# Side-chain swaps in a minibinder against a DUF86 domain-containing protein

The target is a DUF86 domain-containing protein.

Target sequence: MKDDKVYLHSILESIVKIETYTNSGKEEFMTSGIIQDAVIRNLEIIGEAAKRVSQGLKEQTPEIPWRQMAGLRDVLIHDYMGISLNIVWNVVQNELPQLKRKMVVFLE

Starting binder: SRKAKVKRLKKEAKELLAELKASGKNVSASMFSVIDQEIDIQAEKSNIAKLKQVIKLAKAFLSDD

Predicted complex (target, then binder):
């Protein structure tokens, strides 16, 4: 759909913001409520965009974990006070770099 | 009792994680590892709220919607 590029650019923008916010590393992330809140907010934006991407694009891109991102957002918006920071950091460290590369390739 | 509830929640979380691993859903090995660690950590701390959060996350990943 024409709107898919809007959602993909939104995902990419939010990843770049998270990278900026976490540039000082895990220790600062674990101790700074401000950084934690900013990261979580941008993960919610990513998950919302992932929910709005068309089914056609999702079928073309089975390597992109659309459900994982949407599912994480659903948990974050409902009970973000209970979220494990270890899980959030795992997303930042081990999931977002791959997602960013996939977004860049697709948007080329 | 609280101890019995923690034991039930830990078991439920581990079963959901195993179900998720068997499901073929697009969830990374590192995510499986961190969820498994979190279940053990929060059960040891008797943290019912965080055990329930892990269960919700596993269910969200299993959902087709």
């Amino acid at each position: 759909m024409k709107d898919d590029k809007v959602y993909l650019h939104s995902i990419l923008e939010s990843i770049v913001k998270i990278e900026t916010y976490t540039n000082s590393g895990k220790e600062e992330f674990m101790t700074s409520g401000i950084i934690q809140d900013a990261v979580i907010r941008n993960l919610e934006i990513i998950g919302e965009a992932a929910k709005r991407v068309s089914q056609g694009l999702k079928e073309q891109t089975p390597e992109i974990p659309w459900r994982q991102m949407a599912g994480l957002r659903d948990v974050l918006i409902h009970d973000y006070m209970g979220i494990s920071l270890n899980i959030v950091w795992n997303v930042v460290q081990n999931e977002l770099p791959q997602l960013k590369r996939k977004m860049v390739v697709f948007l080329e | 009792s609280r101890k019995a509830k923690v034991k039930r929640l830990k078991k439920e979380a581990k079963e959901l994680l195993a179900e998720l691993k068997a499901s073929g859903k697009n969830v990374s090995a590192s995510m499986f590892s961190v969820i498994d660690q979190e279940i053990d950590i929060q059960a040891e701390k008797s943290n019912i709220a965080k055990l329930k959060q892990v269960i919700k996350l596993a269910k969200a990943f299993l959902s087709d919607d």

All structures here are predicted, and every change in binding is computed from them rather than measured.

## The binder's loops and helices 2 and 3

What do N26I, in a binder loop, and K50E, in helix 3, do together?

The predicted effect is negative. N26 hydrogen-bonds to the backbone of target P62 and E63 and rests against P65, whereas isoleucine only grazes target Q68. Position 50 has little contact before or after, and either swap could be responsible.

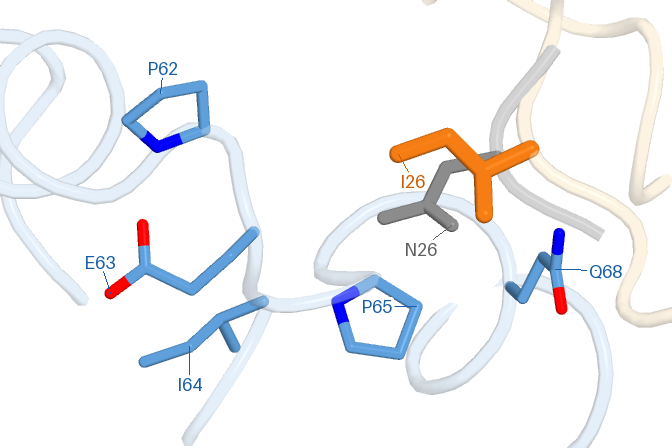
N26I near target P62, E63, P65 and Q68, with the old side chain gray, the new one orange and target residues blue. Each close-up shows one of several predicted models, with close polar atoms joined by dashes; the text goes by what most predictions agree on, which may be fewer bonds.

How does the binder fare with F61E in helix 3 and D64Q in the tail?

There is a large predicted loss, and the binder can no longer be placed reliably. F61 lies against target Q68 and G71, while D64 only brushes R67. Trading an aromatic ring for a charge probably spoils that packing.

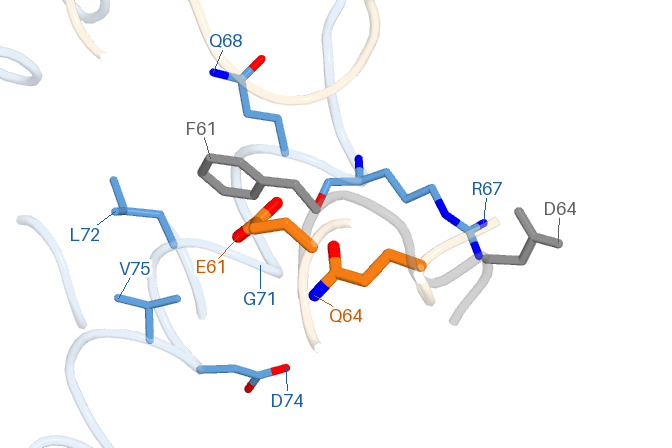
F61E and D64Q beside target R67, Q68 and G71.

What about V34R in helix 2 with K56Y in helix 3?

The pair is expected to reduce affinity sharply, and no dependable binding arrangement emerges. V34 nestles against target N86, I87 and N90, where a long, charged arginine may not fit. K56 only skims target V75 and D79, though tyrosine could also contribute.

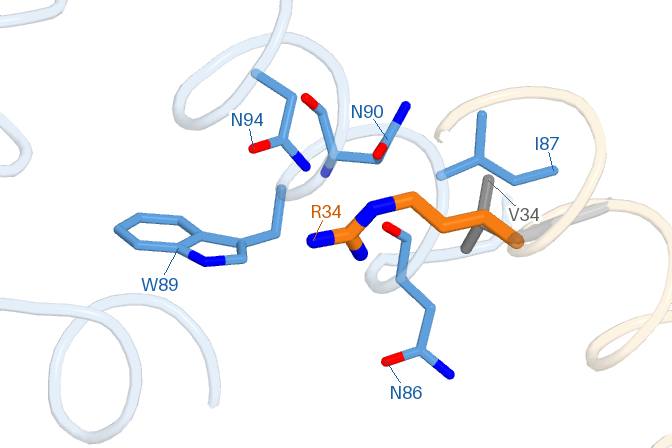
V34R, laid onto the earlier design's pose, near target N86, I87 and N90.

What happens when E38I in helix 2 accompanies A60H in helix 3?

The predicted effect is strongly negative, leaving the binder's placement uncertain. Isoleucine cannot make E38's hydrogen bonds to target S84 and N86. Histidine may also be too bulky where A60 sits against target G71.

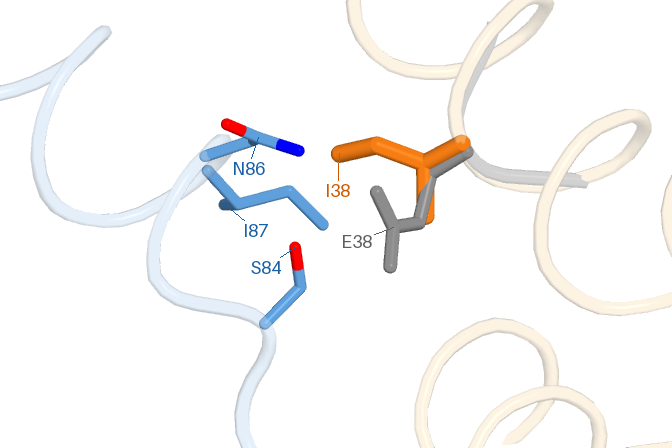
E38I, overlaid on the earlier design's pose, beside target S84, N86 and I87.

How do N26H in the loop and L57F in helix 3 affect binding?

They bring a large predicted loss, with no trustworthy structure of the complex. L57 fits against the target's hydrophobic L72, V75 and I87, which a rigid ring might crowd. The swap at 26 also puts the hydrogen bonds to target P62 and E63 at risk.

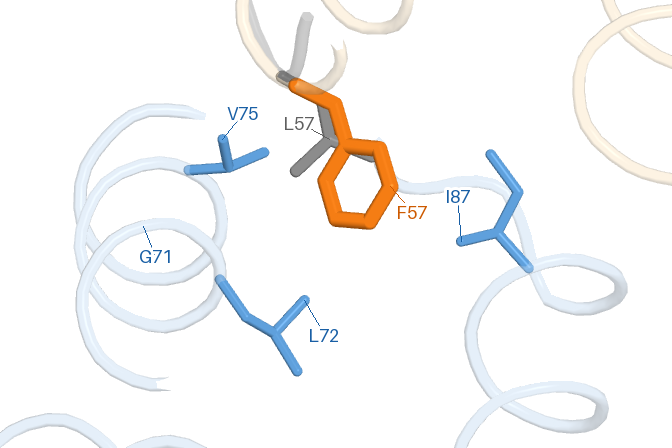
L57F among target L72, V75 and I87.

What comes of two loop swaps, K25Y and S63Q?

This design is expected to reduce affinity. Tyrosine replaces a like charge near target R67 with packing and a hydrogen bond, and binder Q53 gains a hydrogen bond to target D79. Position 63, however, loses its backbone hydrogen bond to R67. These mostly favorable changes do not readily explain the result.

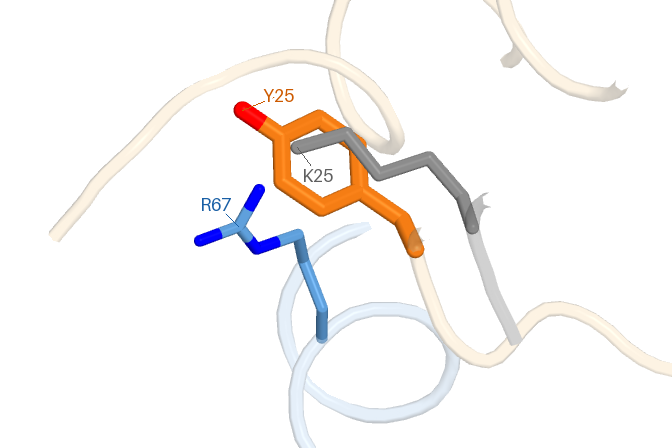
K25Y next to target R67.

And E38L in helix 2 with V54A in helix 3?

The predicted loss is large, and the binder finds no reliable position. As with isoleucine, leucine at 38 cannot hydrogen-bond to target S84 and N86, suggesting that this spot needs a polar group. V54 hardly reaches target I87, but shrinking it may matter too.

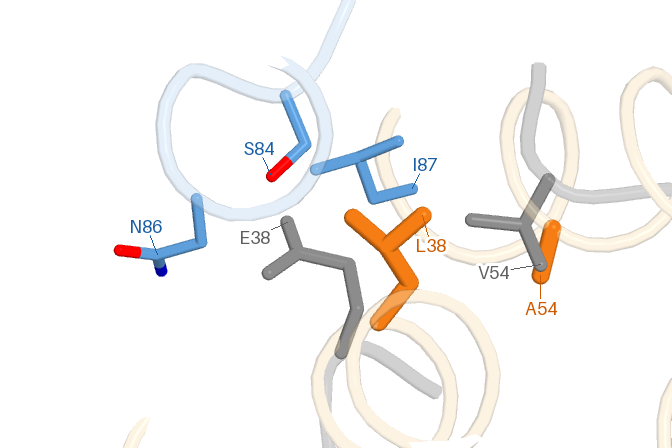
E38L and V54A, laid onto the earlier design's pose, near target S84, N86 and I87.

## Helix 3 and the target's D79 loop

What do A49R and Q53N, both in helix 3, change?

They are expected to enhance affinity. A49 has no stable contact, but arginine reaches target D79 to form a salt bridge and leans on M81. The shorter N53 gives up packing against target V75 and I83, and hydrogen-bonds to D79 and the backbone of G82. Both plausibly suit this acidic loop, and both carry forward in the best design so far.

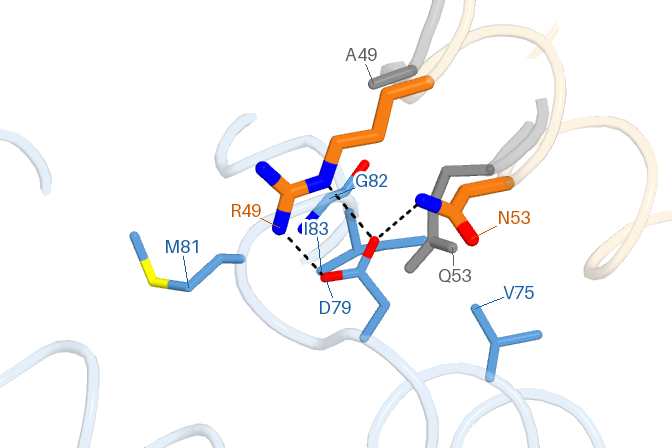
A49R and Q53N by target D79, M81 and G82.

## The binder's loops and the target's R67 to H78 stretch

How does that design respond to the loop swaps V27S and D64E?

The result is a predicted loss. E64 forms a salt bridge with target R67 in place of a backbone hydrogen bond, and position 27 still just grazes target Q68. Losses elsewhere may outweigh the bridge: binder N26 and S30 lose hydrogen bonds to target P62 and E95, and binder F61 leaves target G71.

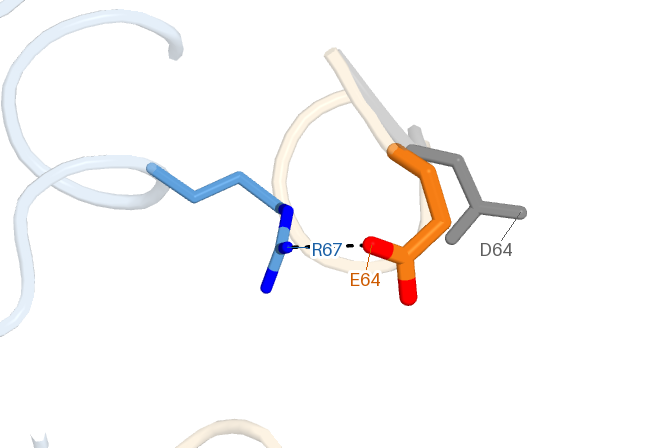
D64E beside target R67.

What if M31E in helix 2 is paired with L57F?

The predicted effect is strongly negative, and the complex cannot be modelled with confidence. M31 lightly touches target I87, V91 and E95, among others, an unpromising setting for an acid. Both designs containing L57F fare badly, which points to crowding, although neither isolates that swap.

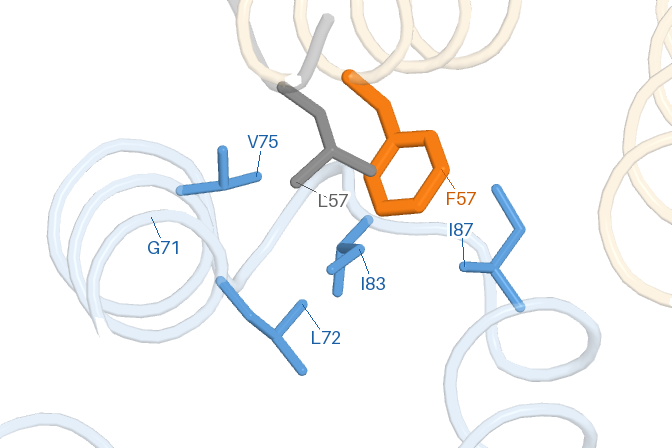
L57F facing target L72, V75, I83 and I87.

Where do N26P in the loop and K56R in helix 3 lead?

They yield a predicted gain. Proline gives up the hydrogen bonds to target P62 and E63 but rests against P65 and Q68, so those bonds appear dispensable. Where K56 only skims target V75, arginine lies along V75 and H78 and hydrogen-bonds to H78. Binder F61 and S63 also gain hydrogen bonds to target Q68 and R67. The credit cannot be divided, and both swaps join the best design so far.

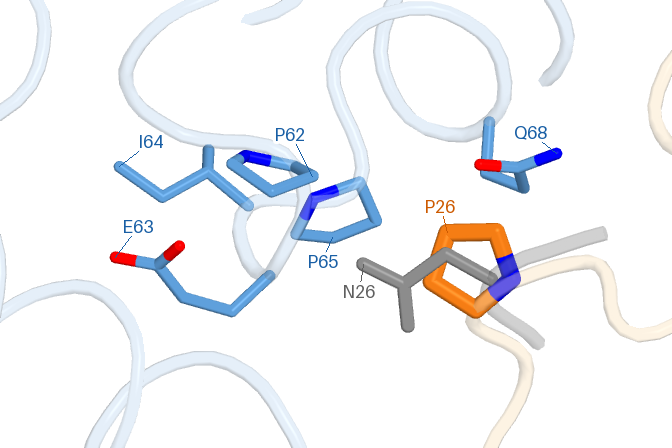
N26P near target P62, E63, P65 and Q68.

What is the effect of R56I and F61L in helix 3?

Affinity is expected to fall steeply. Isoleucine loses target H78 and scarcely reaches V75. Leucine still meets target Q68 but without the backbone hydrogen bond, and binder L57 loses its packing against target L72. The smaller side chains seem to loosen this whole stretch.

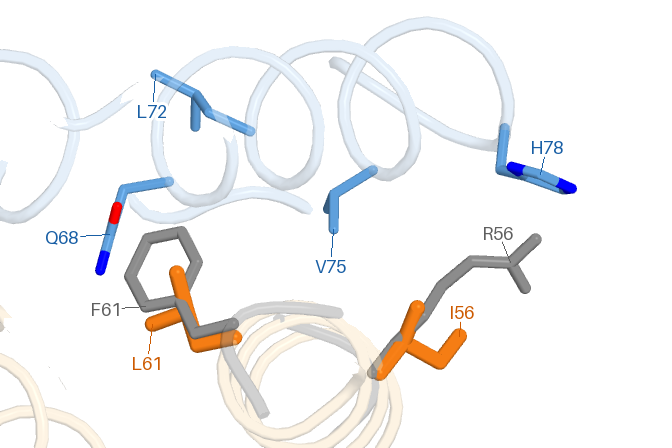
R56I and F61L with target Q68, L72, V75 and H78.

## Around target I87, R67 and V75

How do M31F in helix 2 and S63A in the tail compare?

Predicted binding is essentially unchanged. Phenylalanine only brushes target I87, where methionine packs, and alanine trades a hydrogen bond to target R67 for packing. Binder I35 gains contact with target I87 as binder L57 loses it, so the shifts may cancel. Neither swap is kept from this design.

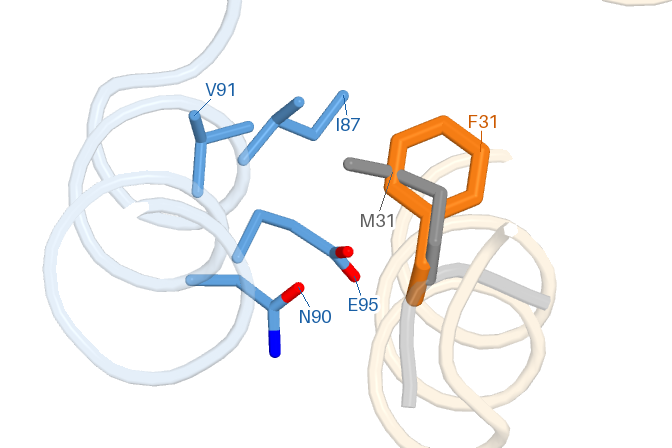
M31F near target I87, N90, V91 and E95.

What follows from R49V and L57I in helix 3?

The predicted effect is about neutral. Valine loses the salt bridge to target D79, and isoleucine keeps target V75 and I87 but not L72. Binder R56 leaves target H78 to pair with D79, which may compensate. The best design so far stands.

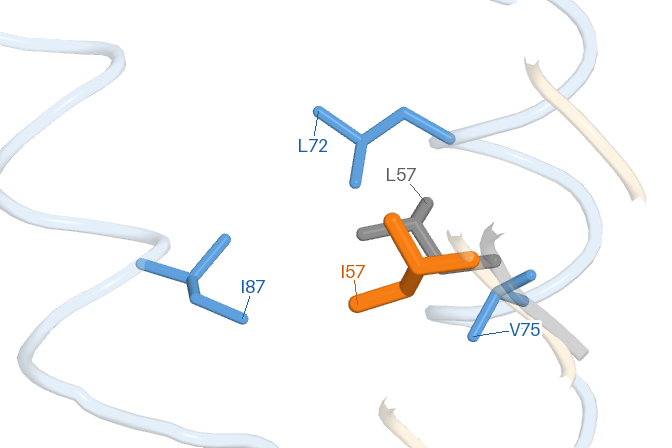
L57I against target L72, V75 and I87.

What about V54I in helix 3 alongside S63A?

The predicted effect is positive. A63 again rests against target R67, while position 54 still only grazes target I87. Elsewhere, binder S30 and K50 gain hydrogen bonds to target E95 and the I83 backbone, and binder E38 settles against target N86. Since S63A gives no predicted gain with M31F, isoleucine may help by adjusting how the helices sit. Both swaps enter the best design so far.

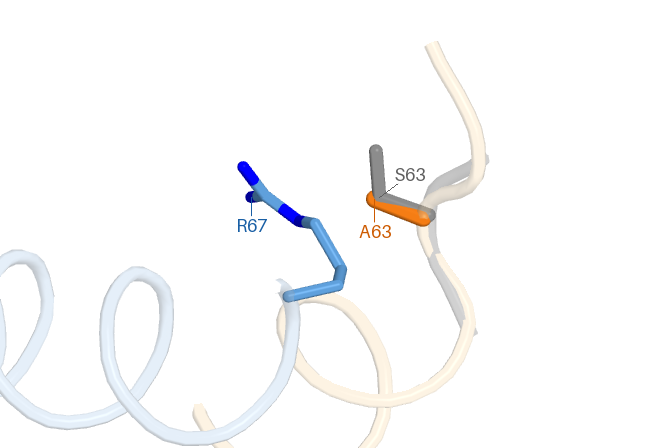
S63A beside target R67.

What happens with V34I in helix 2 and the reversal I54V?

Together they are expected to reduce affinity. Position 34 keeps target N86, I87 and N90, and position 54 stays marginal, so direct contacts explain little. The hydrogen bonds just gained to target E95 and I83 disappear as others form to N94 and D79, consistent with an indirect role for binder I54.

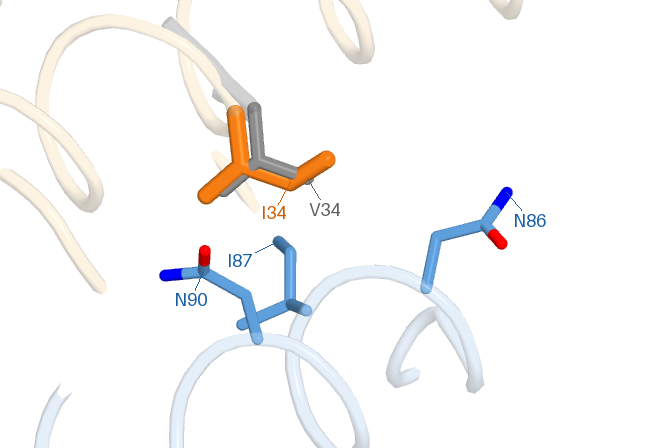
V34I among target N86, I87 and N90.

How do R56L and F61T in helix 3 turn out?

They cause a large predicted loss. Leucine has only a faint touch on target V75 and H78, and threonine meets target Q68 without the backbone hydrogen bond. New packing elsewhere apparently cannot compensate. Because R56 and F61 are again replaced together, their shares remain unknown.

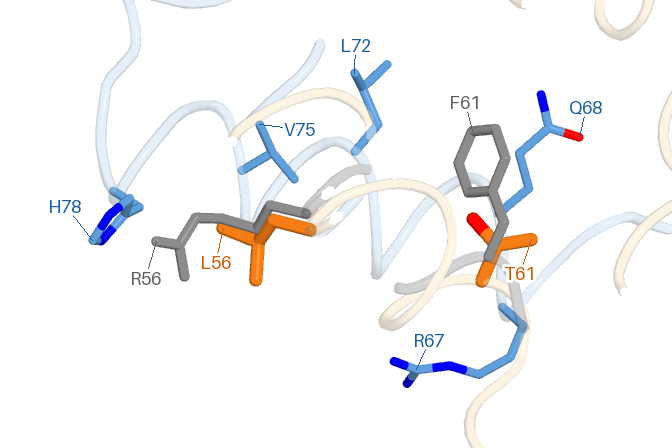
R56L and F61T with target Q68, V75 and H78.

## The whole interface

The best design overall carries N26P, A49R, Q53N, V54I, K56R and S63A, with a large predicted gain over the start and a confidently modelled interface.

Final binder: SRKAKVKRLKKEAKELLAELKASGKPVSASMFSVIDQEIDIQAEKSNIRKLKNIIRLAKAFLADD

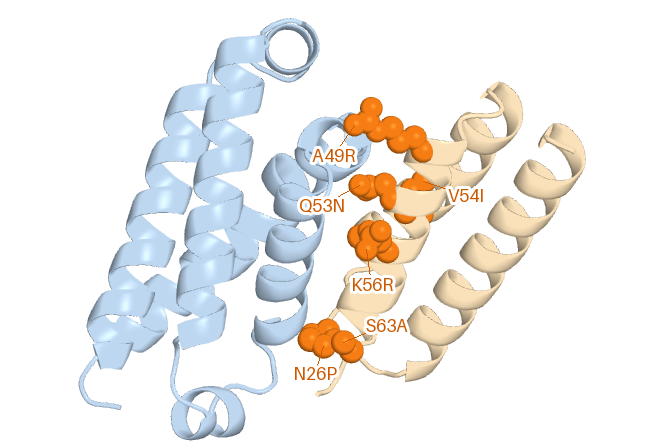
The final complex, with the target pale blue, the binder pale orange and side chains that differ from the start as orange spheres.

What does this target want from a binder?

On binder helix 3, the predictions favor an aliphatic side chain at 57 against target V75 and I87, a small one at 60 against G71, and phenylalanine at 61 against Q68. They also favor arginines at 49 and 56 to reach target D79 and H78, accompanied by binder N53 and I54.

On helix 2 and the loop before it, they favor compact valine at 34, glutamate at 38 to hydrogen-bond with target S84 and N86, and the unchanged serines at 28 and 30 facing target E95. Proline at 26 and alanine at 63 supply packing against target P65 and R67.

The predictions weigh against bulk at binder positions 34, 57 and 60, acids at 31 and 61, a hydrophobic residue at 38, and shrinking 56 and 61 together. Each preference is inferred from swaps made in pairs.